Side-chain changes in a minibinder against a streptococcal HeH/LEM domain

How does a small protein grip a surface where greasy side chains sit right beside charged ones? Burying hydrocarbon is generally favorable, but taking water away from a charge is costly unless a partner replaces it. That was the problem posed by our target, a HeH/LEM domain from Streptococcus, whose site mixed leucine, alanine and valine with lysine, arginine and glutamate.

The target sequence was: MNKYRSTVDFTSRAEGVSCSEGQIVELDGAVANQINDKASEKFPDYAPFLELVERKKQTVADIKKALEEKGIDYPSKATKEELLALLVE

The starting binder, 94 residues long, was: HLSPRERRRRELETKIRLIYDLVKEIGENLRGDDRVLRAFRAALRAAEAAARFIEENRGRRDADLDEFERLRRAFYRAFVAYLRAKRAWTDANQ

Backbone model:
């Protein structure tokens, strides 16, 4: 999960998130992006509702798990950079 | 729930954001000669262009998904060039 700061008071019922202005929340990046996408569409003058404060760093294990979920083989000694290239391809 | 177009867009956005995050992490400890550094900067510029395209289209339903794909592919080519430069440098300095 990433850490975000809320820029306004808001409730996002679909995502189950309610924040006060200035509040720090931990959210999955996909959830935060969905909230900000809706905010930009519906309330462009007040968007984004969430500003990234701290990004979760991806580990080699995280990247390998993503490749495995997609059924992509990879060398056991592949570097993070090599794994990224496989994920992008 | 999501249309095929919306699913494709979400998948592309997720991939591009992951690319950008990982490229930024790589840059924090980057080592190499001028060739490596130039190739990395090209890959970083491509990742930034793709990320910028996402932000320019945030909240728009009519975003051009072919442009998303073009930007992803441009990054991939630049990143592969970087990997080749890095490998050559590493081999020369073993």

All the structures and outcomes here were computed rather than measured, so take each effect on binding as a prediction. Every trial was made from the best design so far, which we will call the parent, and was compared with it. The changes were always in the binder, which faced the target mainly through helices 1 and 3.

Trial 1. We begin on helix 1 with E13D. Glu13 sat close to a like charge, the target's Asp37. The variant scored about level with the parent, which stayed in place. Binder Arg17 gained a hydrogen bond to target Asn33, but the shorter Asp13 remained near Asp37, so any repulsion probably persisted.

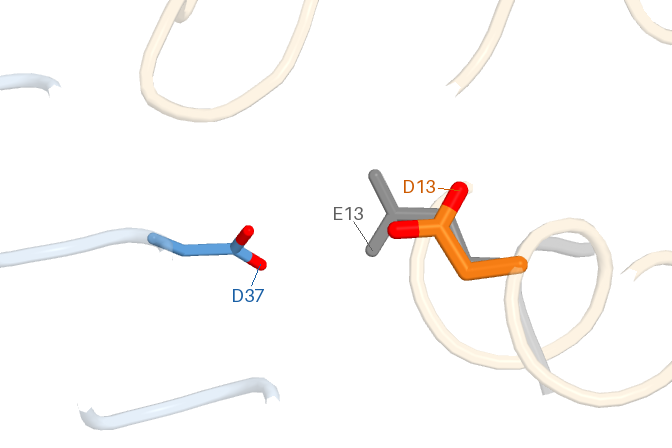
E13D beside target Asp37, with the old side chain in gray, the new one in orange and the target residue in blue. Each close-up shows one of several predicted models, with close polar atoms joined by dashes; a bond that most other predictions lack is treated as absent in the text.

Trial 2. D21R, L22A and R58K came together. On helix 1, Asp21 had formed a salt bridge with target Arg55, and Leu22 had rested against target Gln58, Ile63 and Leu84. Arg58, in a loop, had paired with target Asp37. The variant scored below the parent, and the model could not place it reliably. Turning an acid into a base opposite Arg55 may have hurt, as may shrinking the leucine, but the effects could not be separated.

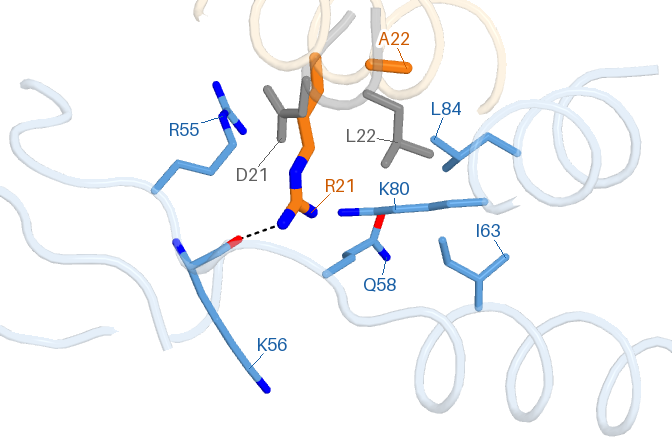
D21R and L22A with target Arg55, Gln58, Ile63 and Leu84.

Trial 3. R17N replaced a helix 1 arginine that lay against target Asn33. The change was predicted to be advantageous, and this design became the parent. Asn17 hydrogen-bonded to target Arg55, binder Leu18 reached target Leu84, and binder Glu13 no longer sat near target Asp37. A neutral amide can accept a hydrogen bond from arginine, so it plausibly suited this neighborhood better than another positive charge.

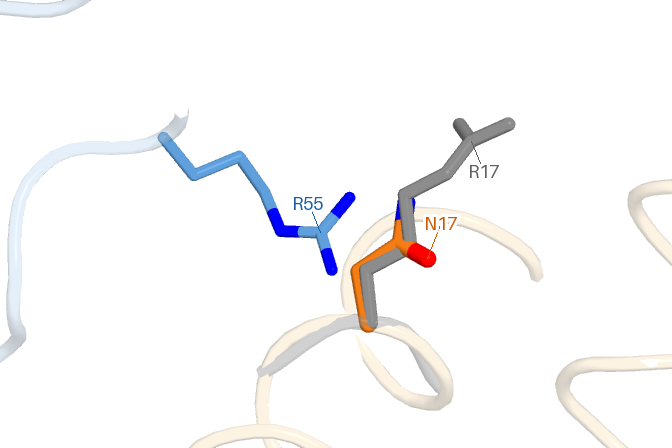
R17N with target Arg55, the old binder laid onto the new pose.

Trial 4. Over on helix 3, L83V shortened a leucine that touched target Glu81. By the model, this variant was less likely to bind than the parent. Val83 touched both Glu81 and Glu82 of the target, while helix 1 gained some contacts and lost others, including that of Leu22 with target Lys80. These mixed shifts offered no clear explanation.

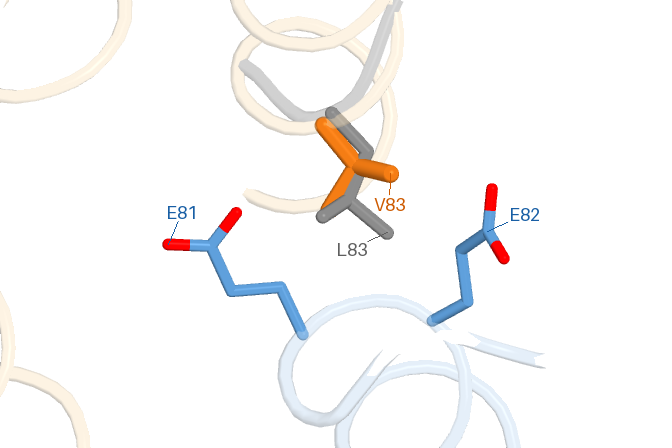
L83V with target Glu81 and Glu82, the old binder superimposed on the new pose.

Trial 5. L22W put the largest aromatic side chain where leucine had nestled against target Ile63, Lys80 and Leu84. It scored far below the parent. Trp22 still met Lys80 and Leu84, but it lost Ile63, and the binder shifted on the target. The ring system was probably too bulky for the original fit.

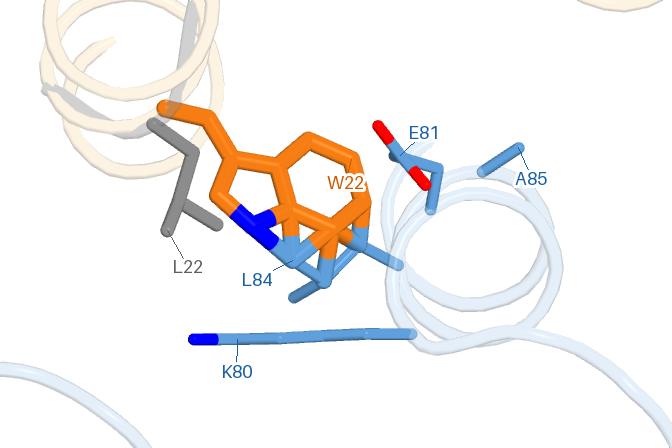
L22W with target Lys80, Glu81, Leu84 and Ala85, the old binder laid onto the new pose.

Trial 6. This trial combined R41F, F75A and L83V. Arg41, on helix 2, had no consistent target contact; on helix 3, Phe75 had touched target Val88 and Leu83 target Glu81. The combination scored above the parent, and all three changes were carried forward. Neither Phe41 nor Ala75 held a lasting contact with the target, while Val83 met its Glu81 and Glu82. Binder Lys15 and Leu18 now reached Val88, and Lys15 hydrogen-bonded to the backbone of target Glu89. Perhaps removing the ring at position 75 let helix 1 settle onto Val88. No single change could be credited, though, and L83V alone had been unfavorable.

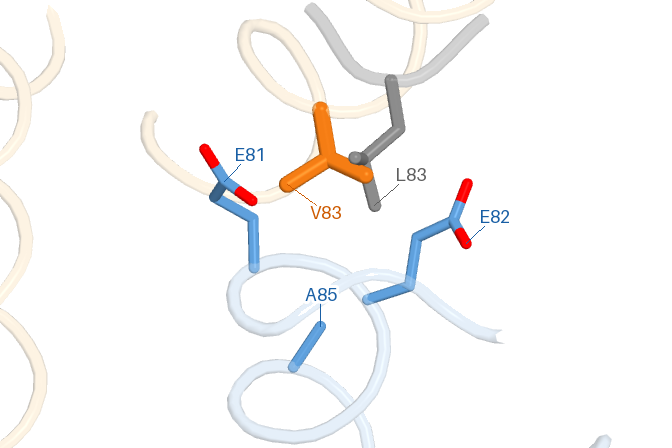
L83V with target Glu81, Glu82 and Ala85.

Trial 7. Back on helix 1, E25F replaced a glutamate that formed a salt bridge with target Lys80. The change was predicted to be severely damaging, and no dependable binding arrangement emerged. Phenylalanine could not balance the lysine's charge, so the lost ion pair was a likely cause.

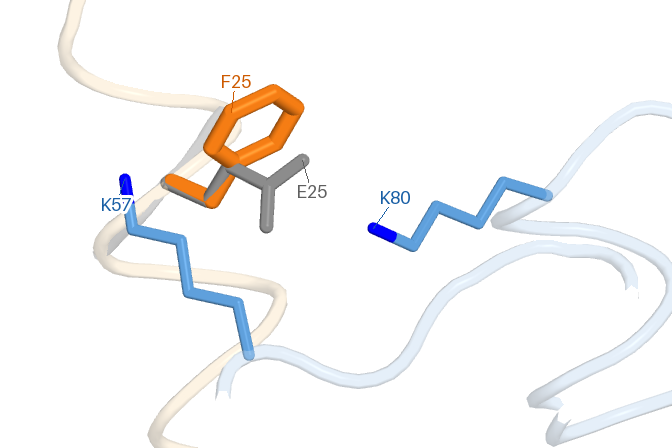
E25F with target Lys57 and Lys80, the variant laid onto the earlier design's pose.

Trial 8. F79R altered a helix 3 residue whose ring lay across target Glu81, Leu84 and Ala85. The model made this variant far less likely to bind and left its position uncertain. Although arginine could in principle pair with Glu81, it was presumably a poor cover for the nonpolar leucine and alanine.

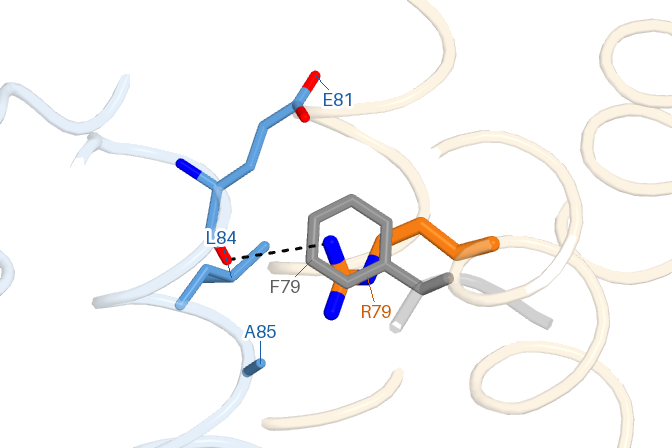
F79R with target Glu81, Leu84 and Ala85.

Trial 9. Next came L22F, K24R and Y76L. Leu22 had touched target Lys80, Glu81 and Leu84, Lys24 had no regular partner, and Tyr76 on helix 3 had covered target Val88 and Glu89. Together they scored below the parent. Phe22 kept the same neighbors, Arg24 brought positive charge near target Arg55, and Leu76 retained only Glu89. Crowding, repulsion and reduced cover of Val88 could each have contributed.

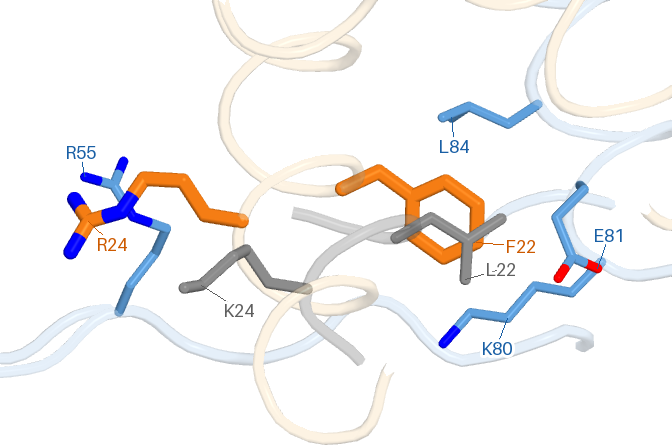
L22F and K24R with target Arg55, Lys80, Glu81 and Leu84.

Trial 10. K15R exchanged one base for another on helix 1, where lysine leaned on target Val88 and hydrogen-bonded to the backbone of target Glu89. The variant scored far below the parent. Arg15 kept the hydrogen bond but lost the Val88 contact. Binder Leu18 also lost target Leu84, and binder Arg72 lost its hydrogen bond to the Val88 backbone. Arginine's broader tip may have disturbed the fit at this end of the target.

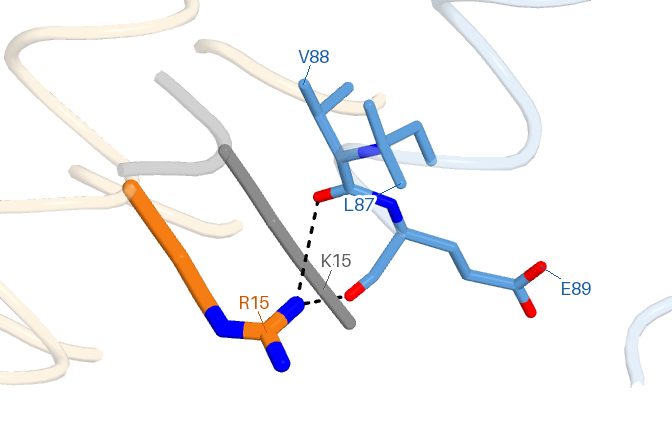
K15R with target Leu87, Val88 and Glu89.

Trial 11. R10Y, K15E and I19M all fell on helix 1. Arg10 had paired with target Asp37, Lys15 had contacted target Val88 and Glu89, and Ile19 had also touched Val88. The set was predicted to be tolerated, with no clear gain, so the parent stayed. Tyr10 had no stable contact and Glu15 lacked the backbone hydrogen bond, yet Glu15 and Met19 both lay against Val88. Read beside trial 10, this suggested that packing mattered more than charge at position 15, although the accompanying changes could have masked a cost.

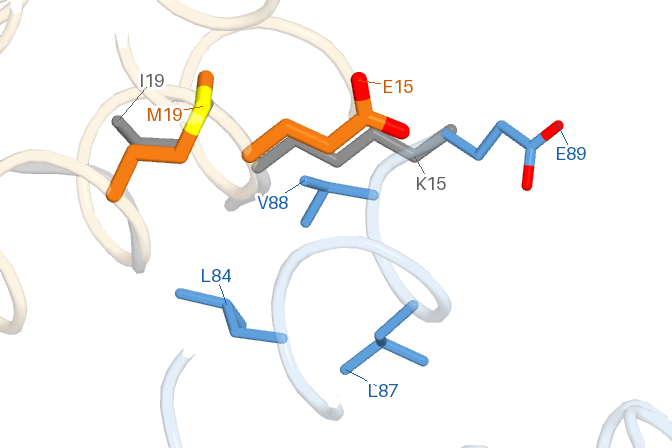
K15E and I19M with target Leu84, Leu87, Val88 and Glu89.

Trial 12. R10S put a small polar residue in place of the arginine paired with target Asp37. It scored much the same as the parent and was not kept. Ser10 made no lasting contact, and the other contacts were unchanged. The salt bridge probably added little, as is common for ion pairs that compete with water.

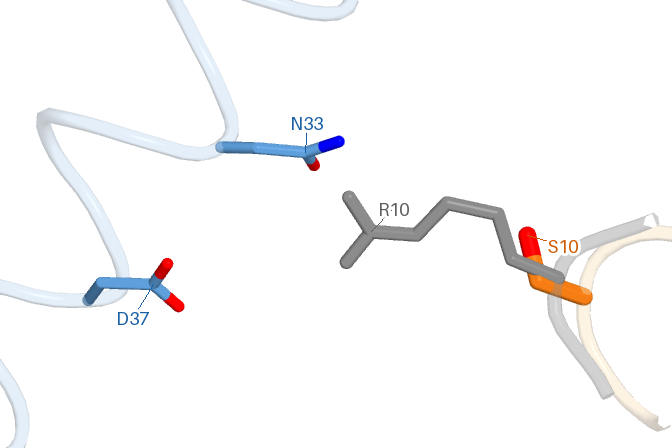
R10S with target Asn33 and Asp37.

Trial 13. Here the changes were I19K, L22R and R87V. Ile19 had touched target Val88, Leu22 had met target Lys80, Glu81 and Leu84, and Arg87 on helix 3 had paired with target Glu82. Binding was less likely, by the model, and the binder sat differently. Lys19 hydrogen-bonded to the target backbone at Ala85 and Val88, Arg22 lay on target Leu84 and Ala85, and Val87 met target Pro75 and Lys77. These contacts apparently did not repay the cost of putting charges on a nonpolar face and giving up a salt bridge.

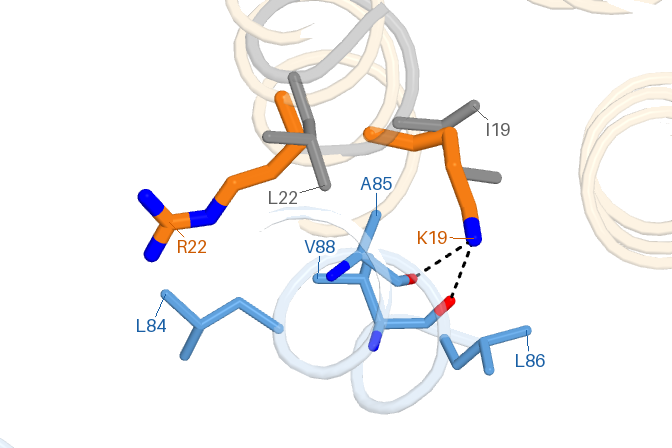
L22R and I19K with target Leu84, Ala85, Leu86 and Val88, the old binder laid onto the new pose.

Trial 14. I26T changed a helix 1 isoleucine that rested on target Glu81. The prediction was that this would be very damaging, and the model found no convincing placement. Threonine is branched like isoleucine, but smaller and more polar. Even glutamate has a hydrocarbon stem, and the isoleucine may have supplied important packing against it.

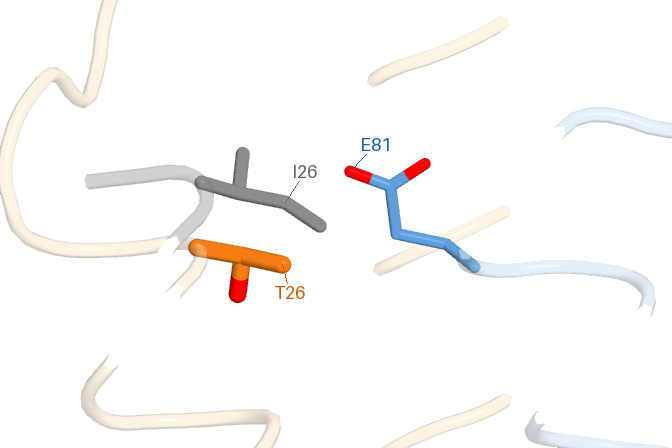
I26T with target Glu81.

Trial 15. L18V shortened a helix 1 leucine that spanned target Gln58, Leu84, Leu87 and Val88. This scored far below the parent. Val18 reached only Val88, while binder Leu22 lost target Lys80 and binder Phe79 lost target Leu84. Valine seemed too short to bridge the hydrophobic patch, and its weaker preference for helices may have added to the cost.

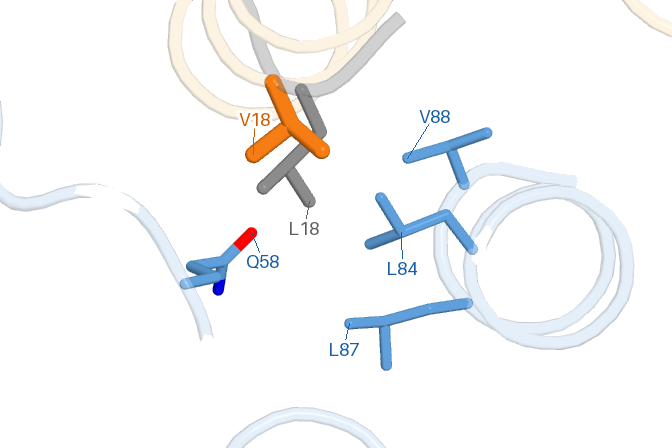
L18V with target Gln58, Leu84, Leu87 and Val88.

Trial 16. E25I placed a branched hydrocarbon where glutamate had paired with target Lys80. By the model, the variant was far less likely to bind, and its pose was unresolved. An aromatic and an aliphatic replacement had now fared alike, which pointed to the missing negative charge as the shared cause.

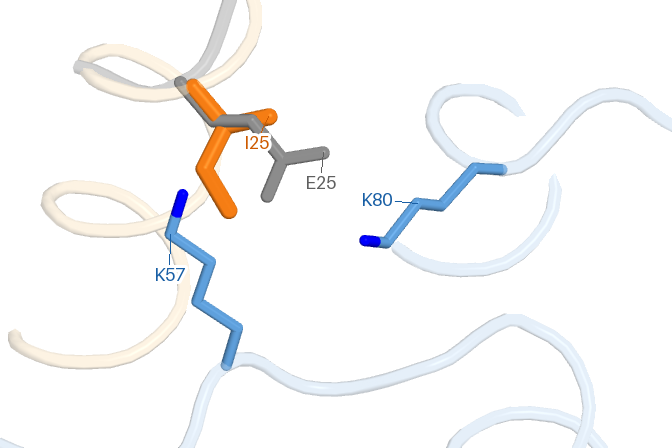
E25I with target Lys57 and Lys80, the variant superimposed on the earlier design's pose.

Trial 17. K15F, Y20R and L22R were combined on helix 1. Lys15 had engaged target Val88 and Glu89, Tyr20 had only grazed target Arg55, and Leu22 had sat against target Lys80, Glu81 and Leu84. The combination was predicted to be highly damaging and gave no trustworthy complex. New arginines near Arg55 and Lys80 may have been repelled, but no one change could be blamed.

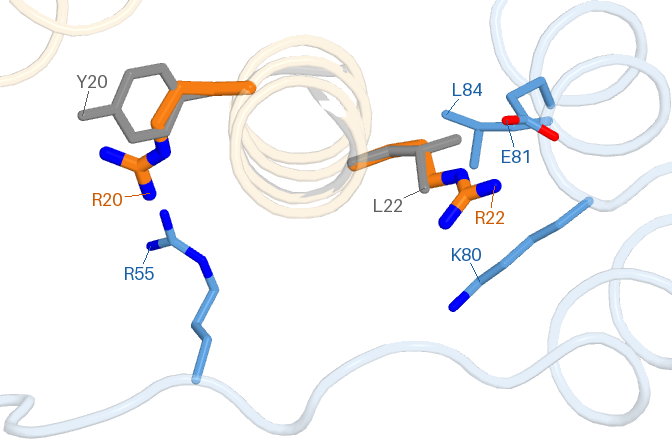
L22R and Y20R with target Arg55, Lys80, Glu81 and Leu84, the variant laid onto the earlier design's pose.

Trial 18. L18M substituted an unbranched side chain for the leucine touching target Gln58, Leu84, Leu87 and Val88. It scored above the parent and took its place. Met18 gave up Gln58 but kept the hydrophobic partners. No added contact explained the gain; perhaps the longer, more flexible methionine fitted more comfortably over the patch that valine had failed to span.

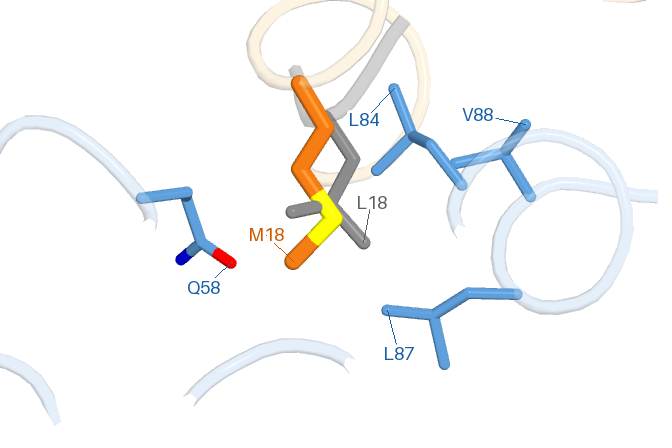
L18M with target Gln58, Leu84, Leu87 and Val88.

Trial 19. L22A, this time alone, trimmed the leucine lying against target Lys80, Glu81 and Leu84. The change was predicted to be damaging and was not kept. Ala22 merely brushed Leu84, probably leaving space unfilled. Together with the tryptophan result, this suggested a preference for a medium-sized hydrophobic side chain.

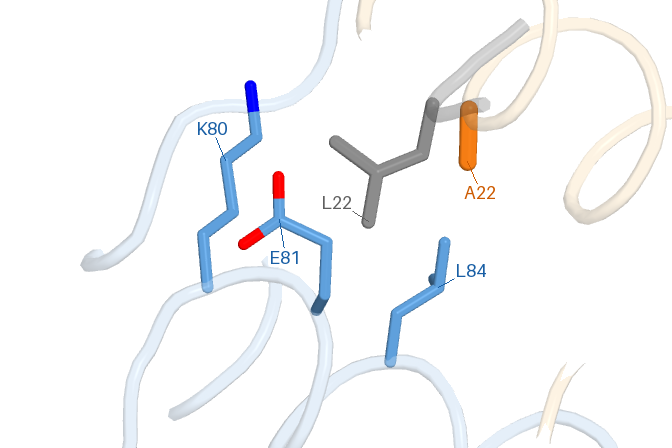
L22A with target Lys80, Glu81 and Leu84.

The best design overall came from trial 18 and carried R17N, L18M, R41F, F75A and L83V. It scored far above the start, and its interface was predicted with confidence.

Its sequence was: HLSPRERRRRELETKINMIYDLVKEIGENLRGDDRVLRAFFAALRAAEAAARFIEENRGRRDADLDEFERLRRAAYRAFVAYVRAKRAWTDANQ

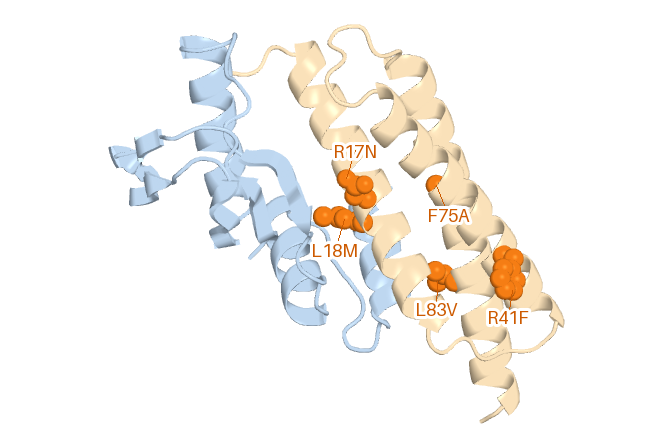
The whole final complex, with the target in pale blue, the binder in pale orange and the side chains that differ from the start as orange spheres.

So what did this target want from a binder? The predictions favored well-fitted nonpolar cover over the target helix from Lys80 to Val88. On the binder, that meant a long, flexible methionine at 18, leucine at 22, isoleucine at 26 and phenylalanine at 79, with residues 15, 19 and 76 gathered around target Val88. Beside this core, they favored polar partners for the target's bases: Glu25 for target Lys80, and a neutral Asn17 for target Arg55. Binder Asp21 and Arg87 also made salt bridges, though neither was changed alone, while the bridge from binder Arg10 appeared dispensable.

The things to avoid, by the model, were shortening position 18, making 22 much larger or smaller, removing the acid at 25, and putting threonine at 26 or arginine at 15 or 79. Added positive charge facing target Arg55 or Lys80 also looked unfavorable, although that evidence came only from combined changes.